# Editing a minibinder against a TetR-like C-terminal domain

The target is a TetR-like C-terminal domain-containing protein from Actinomycetes.

Target sequence: MALPDTGDLESDLRAVLRGTVAALTEPATDRLQRAITAEIQTDLVVADELVYRLLRPQLDATAARITAGVQAGQAGESVNPQLAAELLFGPVFHRWLLRTGPLDDEFADGVLAMVLAGLRPR

Starting binder sequence: MKEAYDFFVKRIYNFLKDSPDVVLKLSSPGYRLMLEFVENNEDELSDEAKAELKEIVKKLKEKRKK

The two are predicted to dock like this:
Amino acid sequence: MALPDTGDLESDLRAVLRGTVAALTEPATDRLQRAITAEIQTDLVVADELVYRLLRPQLDATAARITAGVQAGQAGESVNPQLAAELLFGPVFHRWLLRTGPLDDEFADGVLAMVLAGLRPR
Amino acid sequence: MKEAYDFFVKRIYNFLKDSPDVVLKLSSPGYRLMLEFVENNEDELSDEAKAELKEIVKKLKEKRKK
Repeated sequence: MALPDTGDLESDLRAVLRGTVAALTEPATDRLQRAITAEIQTDLVVADELVYRLLRPQLDATAARITAGVQAGQAGESVNPQLAAELLFGPVFHRWLLRTGPLDDEFADGVLAMVLAGLRPR
Repeated sequence: MKEAYDFFVKRIYNFLKDSPDVVLKLSSPGYRLMLEFVENNEDELSDEAKAELKEIVKKLKEKRKK
């Protein structure tokens, strides 16, 4: 499972982040994701497999896209792709989980802008 | 938007396929929501995956009743 690579890292990351916001605001996905999150918090044996099978693949696919961007000169060579992927999704899951504000494209774009500033080559 | 949703549907399908023993250990709400979700979204899967999903779900429901 791989993210699209259009050659434009910013556009590719915007698409996945906005898509995640759209998915998490869809009622069926929202309910299932909250149930998965509750399982992760309450049973460590089940949690490892849920994280590995359901959460890790999106992080890994996004990190792989960022790695390709580094190789193409679209991001700095010192970038940690796994950390960058977590920084993209972390604020989205935090706002979704704790309901601290509107979860929408404006928020996703703001998160992306801050992360991209850290990815740029010098 | 559709791509991230399709990616999530495929992840749920792969979880049911690869980790059925863990699926059987989920709480009742988690188990029911997961099966409902994938069954209601099977059109996002290939024809081969849809056919396989039917068999996977059948086996899960049989084991869960015990």

All structures and effects described here come from computation, and none has been measured experimentally.

## Candidate 1: F7H and L26N

Relative to the starting design, the first reference, F7H with L26N is predicted to be strongly deleterious. In the reference, binder F7 on helix 1 lies against target M1, P57 and Q58, while loop residue L26 meets target E39 and L50. Both replacements are more polar and probably weaken hydrophobic contact, but the candidate yields no reliable pose to examine.

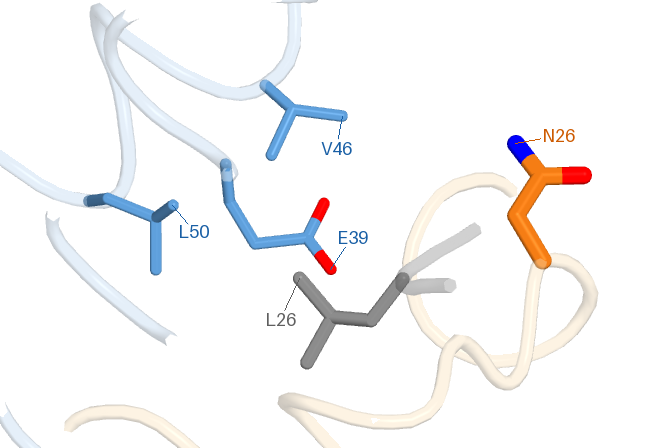
L26N is overlaid on the reference pose near target E39, V46 and L50, with the old side chain gray, the new one orange and target residues blue. In every panel, a dashed line is a polar contact in that particular model; some don't hold up in repeat predictions, and the text doesn't count them.

## Candidate 2: R11F and S27Y

The calculation strongly disfavors R11F with S27Y. Binder R11 contacts target M1, L54 and P57 and hydrogen-bonds to the L54 backbone, while loop residue S27 hydrogen-bonds to target E39. Bulky rings could disrupt either arrangement, although no dependable pose emerges to show how.

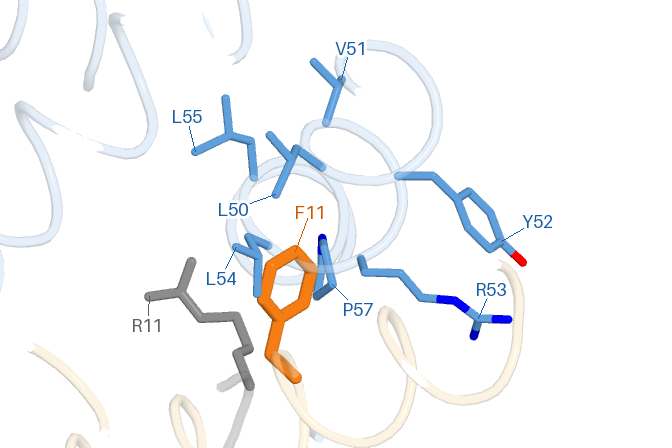
R11F is overlaid on the reference pose near target R53, L54 and P57.

## Candidate 3: K10R and G30L

K10R with G30L is predicted to be beneficial, and the pair enters the reference. On binder helix 3, G30 only grazes target A35 and E39, whereas leucine settles against both and against I36. Binder L26 exchanges target E39 for V46, and R10 reaches target M1, where lysine had no lasting contact. Filling the space beside glycine with a helix-friendly hydrophobic residue is a plausible gain, though neither edit is tested alone.

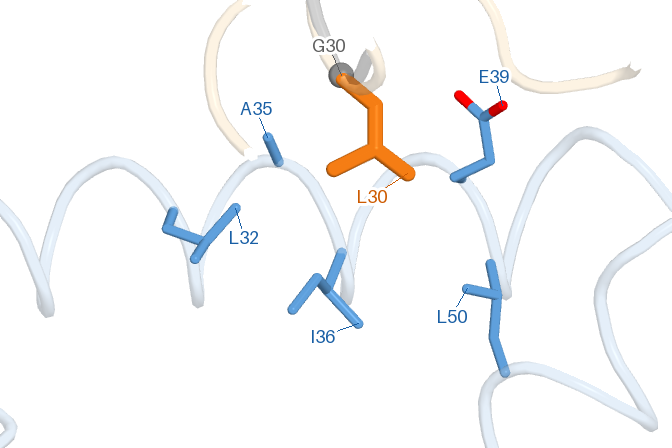
G30L is shown with target L32, A35, I36, E39 and L50.

## Candidate 4: D6V and R11N

D6V and R11N are together favored by the calculation, and both are carried forward. Binder position 6 makes no persistent target contact with either residue. N11 keeps only target P57, giving up the arginine's contacts with M1 and L54 and its hydrogen bonds to L54 and Q58. Binder F8 gains target I36 and F15 gains E49, while I12 loses L32 and L54. These changes do not readily explain the improvement.

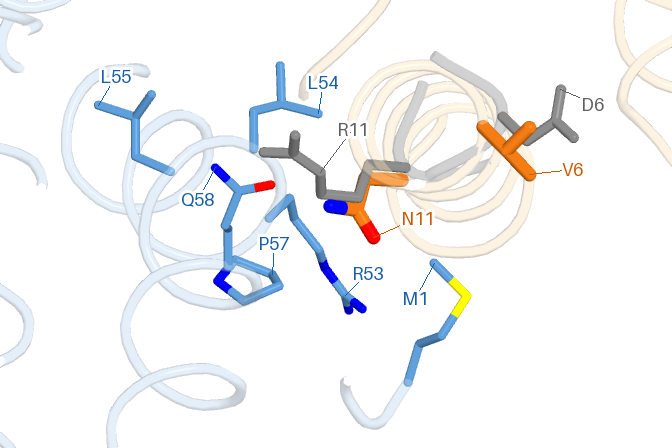
R11N and D6V are shown with target M1, L54, P57 and Q58.

## Candidate 5: F7L and F37L

Combining F7L with F37L is predicted to be deleterious. Binder L7 merely brushes target M1 and loses P57 and Q58. On helix 3, F37 spans target A28, T29 and L32, but leucine reaches only L32. Both sites remain hydrophobic, which suggests that the breadth of a ring matters at one or both.

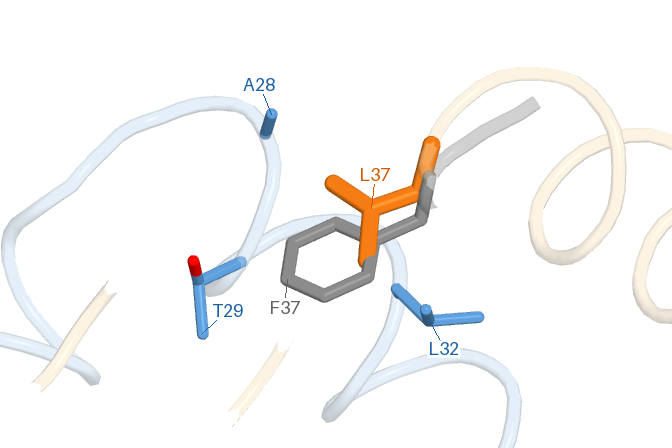
F37L is shown with target A28, T29 and L32.

## Candidate 6: N11H and L33V

The pair N11H and L33V is disfavored by the calculation. Binder H11 keeps the contact with target P57, and V33 on helix 3 keeps target R31 while adding L32. Binder E36 gains a salt bridge with target R31, but M34 loses target I36. With gains outweighing the apparent losses, the contacts leave the decline unexplained.

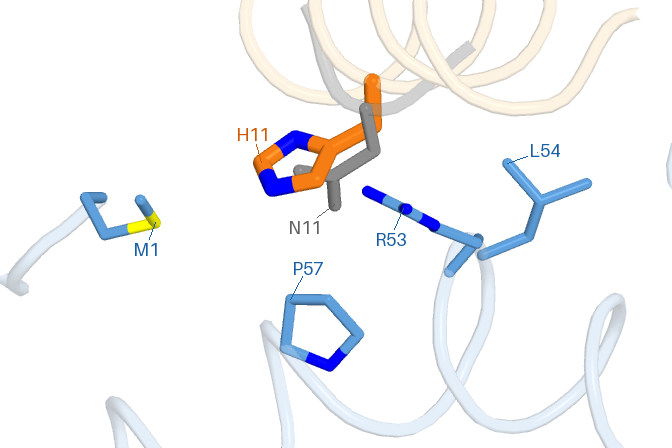
N11H is shown with target M1, R53, L54 and P57.

## Candidate 7: F7Q and K25Y

For F7Q with K25Y, the predicted effect is strongly deleterious. Binder Q7 retains only target M1, and Y25 on helix 2 loses the lysine's faint contacts with target D43, V45 and V46. The pose shifts: binder R10 leaves target M1, N11 leaves P57, and S19 loses its hydrogen bond to E49. A flexible amide may anchor helix 1 less well than a ring, though K25Y could also contribute.

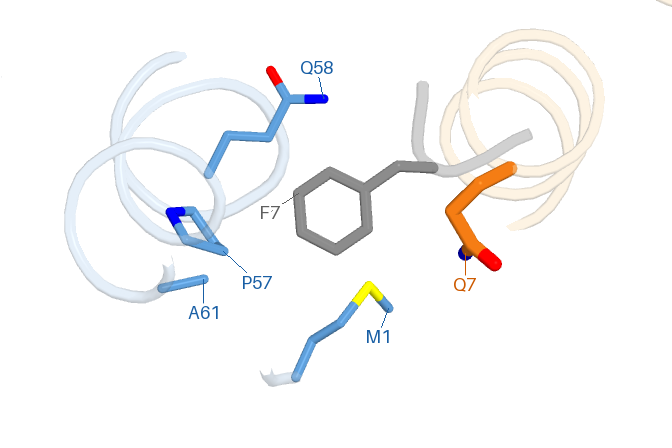
F7Q is shown with target M1, P57, Q58 and A61.

## Candidate 8: F15L and F37S

F15L with F37S is predicted to be deleterious. Binder F15 on helix 1 covers target E49, L50, R53 and L54, whereas leucine reaches only the last two. S37 makes just a glancing contact with target L32, and binder S19 loses its hydrogen bond to target R53. Smaller side chains probably leave both patches less well covered.

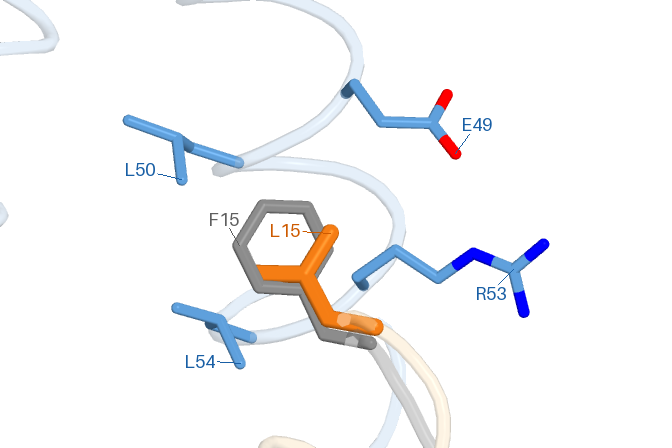
F15L is shown with target E49, L50, R53 and L54.

## Candidate 9: A4Q and F7Y

A4Q with F7Y is predicted to be neutral, so the reference stands. Binder Q4 rests against target G19, as alanine does. Y7 retains target M1 but loses P57 and Q58, while binder I12 regains target L32 and L54. Losing those position 7 contacts is therefore not always costly. A large ring may matter more than its exact partners.

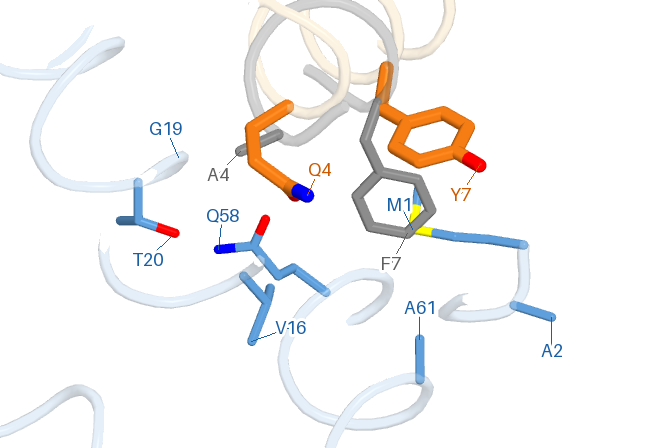
A4Q and F7Y are shown with target M1, G19, Q58 and A61.

## Candidate 10: K2N and A4V

The calculation favors K2N with A4V, and this candidate becomes the reference. Near the binder's N terminus, K2 has no stable target contact, but asparagine touches target G19 and hydrogen-bonds to its backbone. V4 extends the alanine's contact with G19 to target V16 and T20. Glycine leaves the target helix open to close approach, which plausibly suits both a short amide and a compact branched side chain.

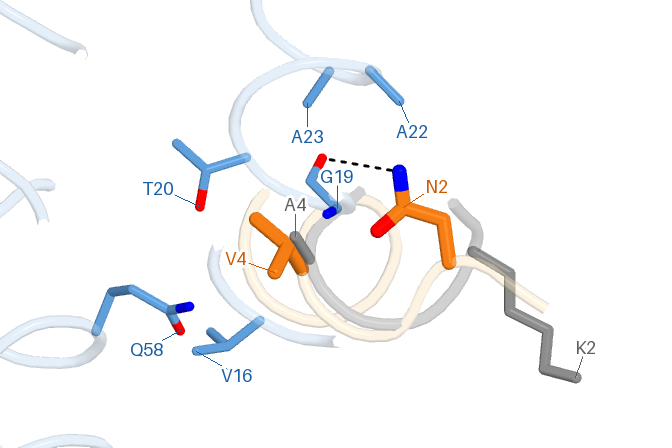
A4V and K2N are shown with target V16, G19, T20, A22 and A23.

## Candidate 11: N40K and I56L

The predicted effect of N40K with I56L is neutral, and neither is retained. Binder positions 40 and 56, on helices 3 and 4, make no sustained target contact before or after editing. Their place outside the interface probably explains the tolerance.

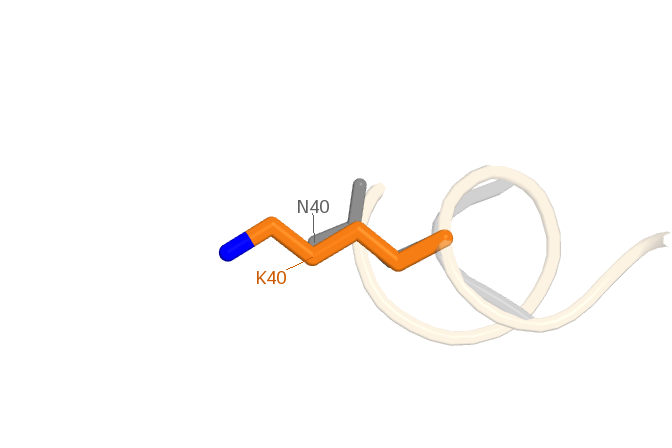
N40K is shown, with no target residue close enough to draw.

## Candidate 12: V22I and N40K

V22I with N40K is neither favored nor disfavored by the calculation. On binder helix 2, isoleucine meets target V46 and E49 just as valine does, and K40 stays clear of the target. The extra carbon finds no new partner, and the reference keeps valine.

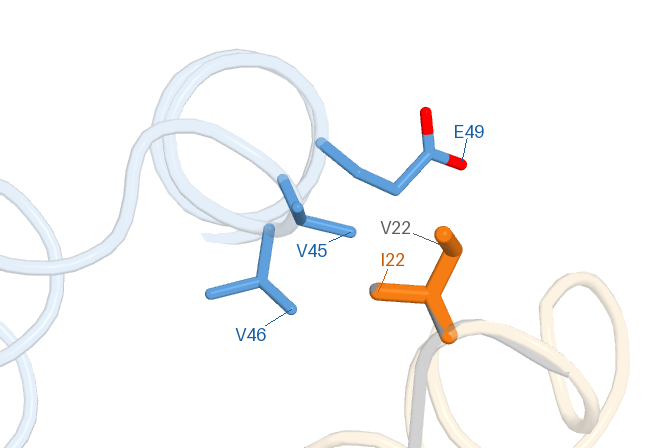
V22I is shown with target V45, V46 and E49.

## Candidate 13: L26M and F37G

L26M with F37G is predicted to be strongly deleterious. Binder L26 sits against target V46 and L50, whereas methionine only skims these and E39. G37 loses the ring's contacts with target A28, T29 and L32, and glycine may also destabilize helix 3. Binder L33 gains target L32 and M34 gains L54, apparently without compensating.

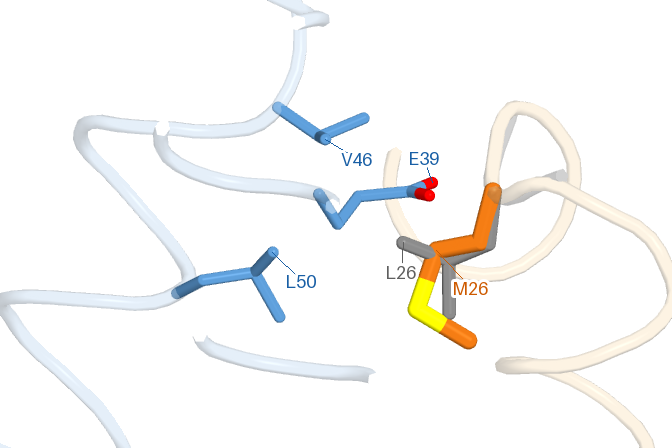
L26M is shown with target E39, V46 and L50.

## Candidate 14: R10Y and N40K

R10Y with N40K is predicted to be neutral and is not adopted. Binder R10 now has only marginal contact with target M1. Tyrosine makes a fuller one, while K40 again makes none. The target's terminal loop is probably mobile, so contact there may be worth little.

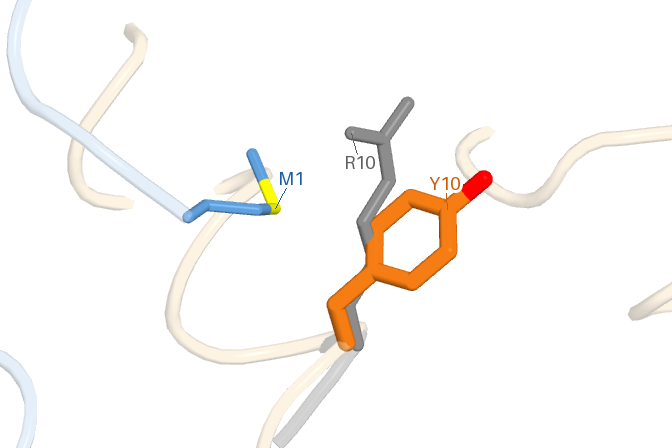
R10Y is shown with target M1.

## Candidate 15: D18P and K25I

D18P and K25I together are strongly disfavored by the calculation. Binder D18 forms a salt bridge with target R53, which proline cannot make, and proline may also distort the end of helix 1. Neighboring S19 loses target E49, including its hydrogen bond, and I25 makes no lasting target contact. Disruption of this polar cluster is a likely cause, although K25I may share responsibility.

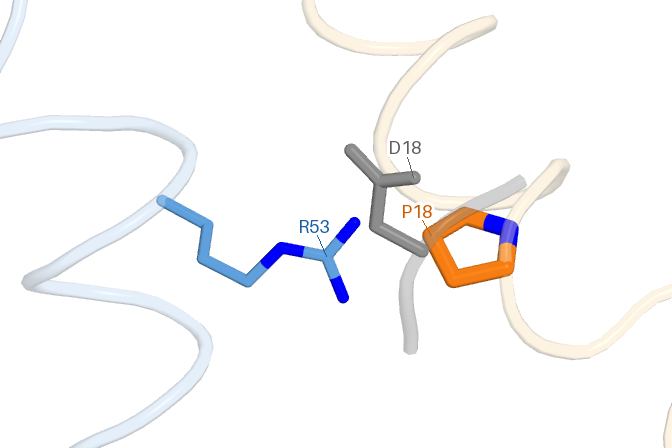
D18P is shown with target R53.

## Candidate 16: F15Y and S19G

The calculation strongly disfavors F15Y with S19G. Binder Y15 preserves the ring's contacts with target E49, L50, R53 and L54. G19 loses the serine's hydrogen bonds to target E49 and R53 and may loosen the binder loop. The contacts point toward the missing serine, but a cost from the tyrosine hydroxyl cannot be excluded.

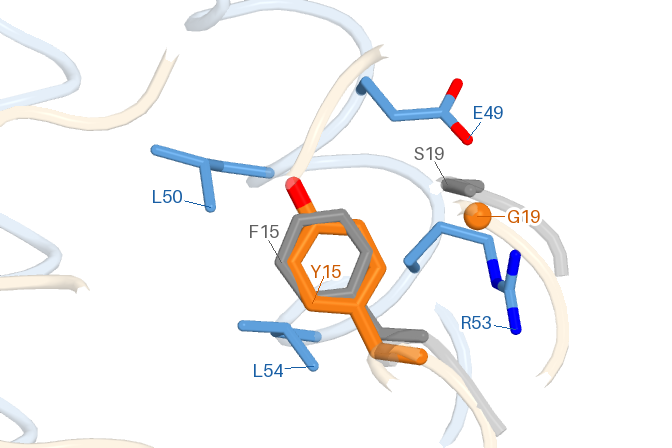
F15Y and S19G are shown with target E49, L50, R53 and L54.

## The final design

Candidate 10 is the best design overall. It carries K2N, A4V, D6V, K10R, R11N and G30L, has a confidently modelled interface, and is very strongly favored over the starting design.

Final binder sequence: MNEVYVFFVRNIYNFLKDSPDVVLKLSSPLYRLMLEFVENNEDELSDEAKAELKEIVKKLKEKRKK

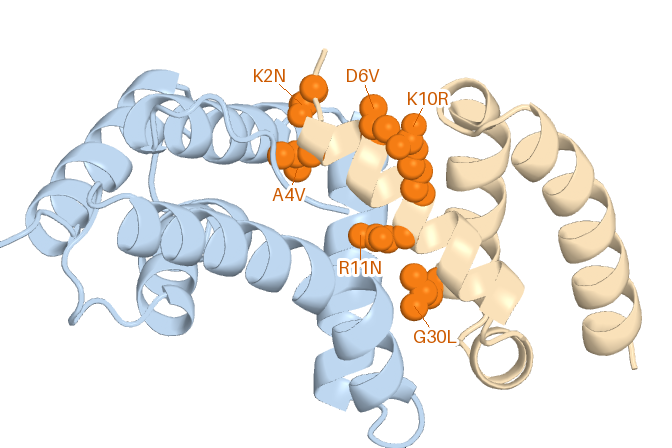
The final complex shows the target in pale blue and the binder in pale orange, with side chains changed from the start as orange spheres.

## What the target wants from a binder

Because every edit comes in a pair, preferences at single positions remain inferences. The predictions favor large rings at binder position 7 near target M1, at 15 over target L50 and L54, and at 37 against target A28, T29 and L32. They favor leucine at 26, beside target V46 and L50, and at 30, against target A35 and I36. Binder F8 and M34, never edited, complete the hydrophobic cover of target L32 and I36.

The favored polar contacts come from short side chains: binder D18 to target R53, S19 to target E49 and R53, and S27 to target E39. Binder N2 and V4 suit the open surface around target G19, and asparagine at 11 fits beside target P57. Positions 10, 22, 40 and 56 tolerate the substitutions tried.

The predictions argue against replacing the rings with nonaromatic residues, removing the polar partners of target E49 and R53, or placing glycine or proline at established contacts. Candidates that replace binder K25 or put a ring at position 11 also fare poorly, though their partner edits may be responsible.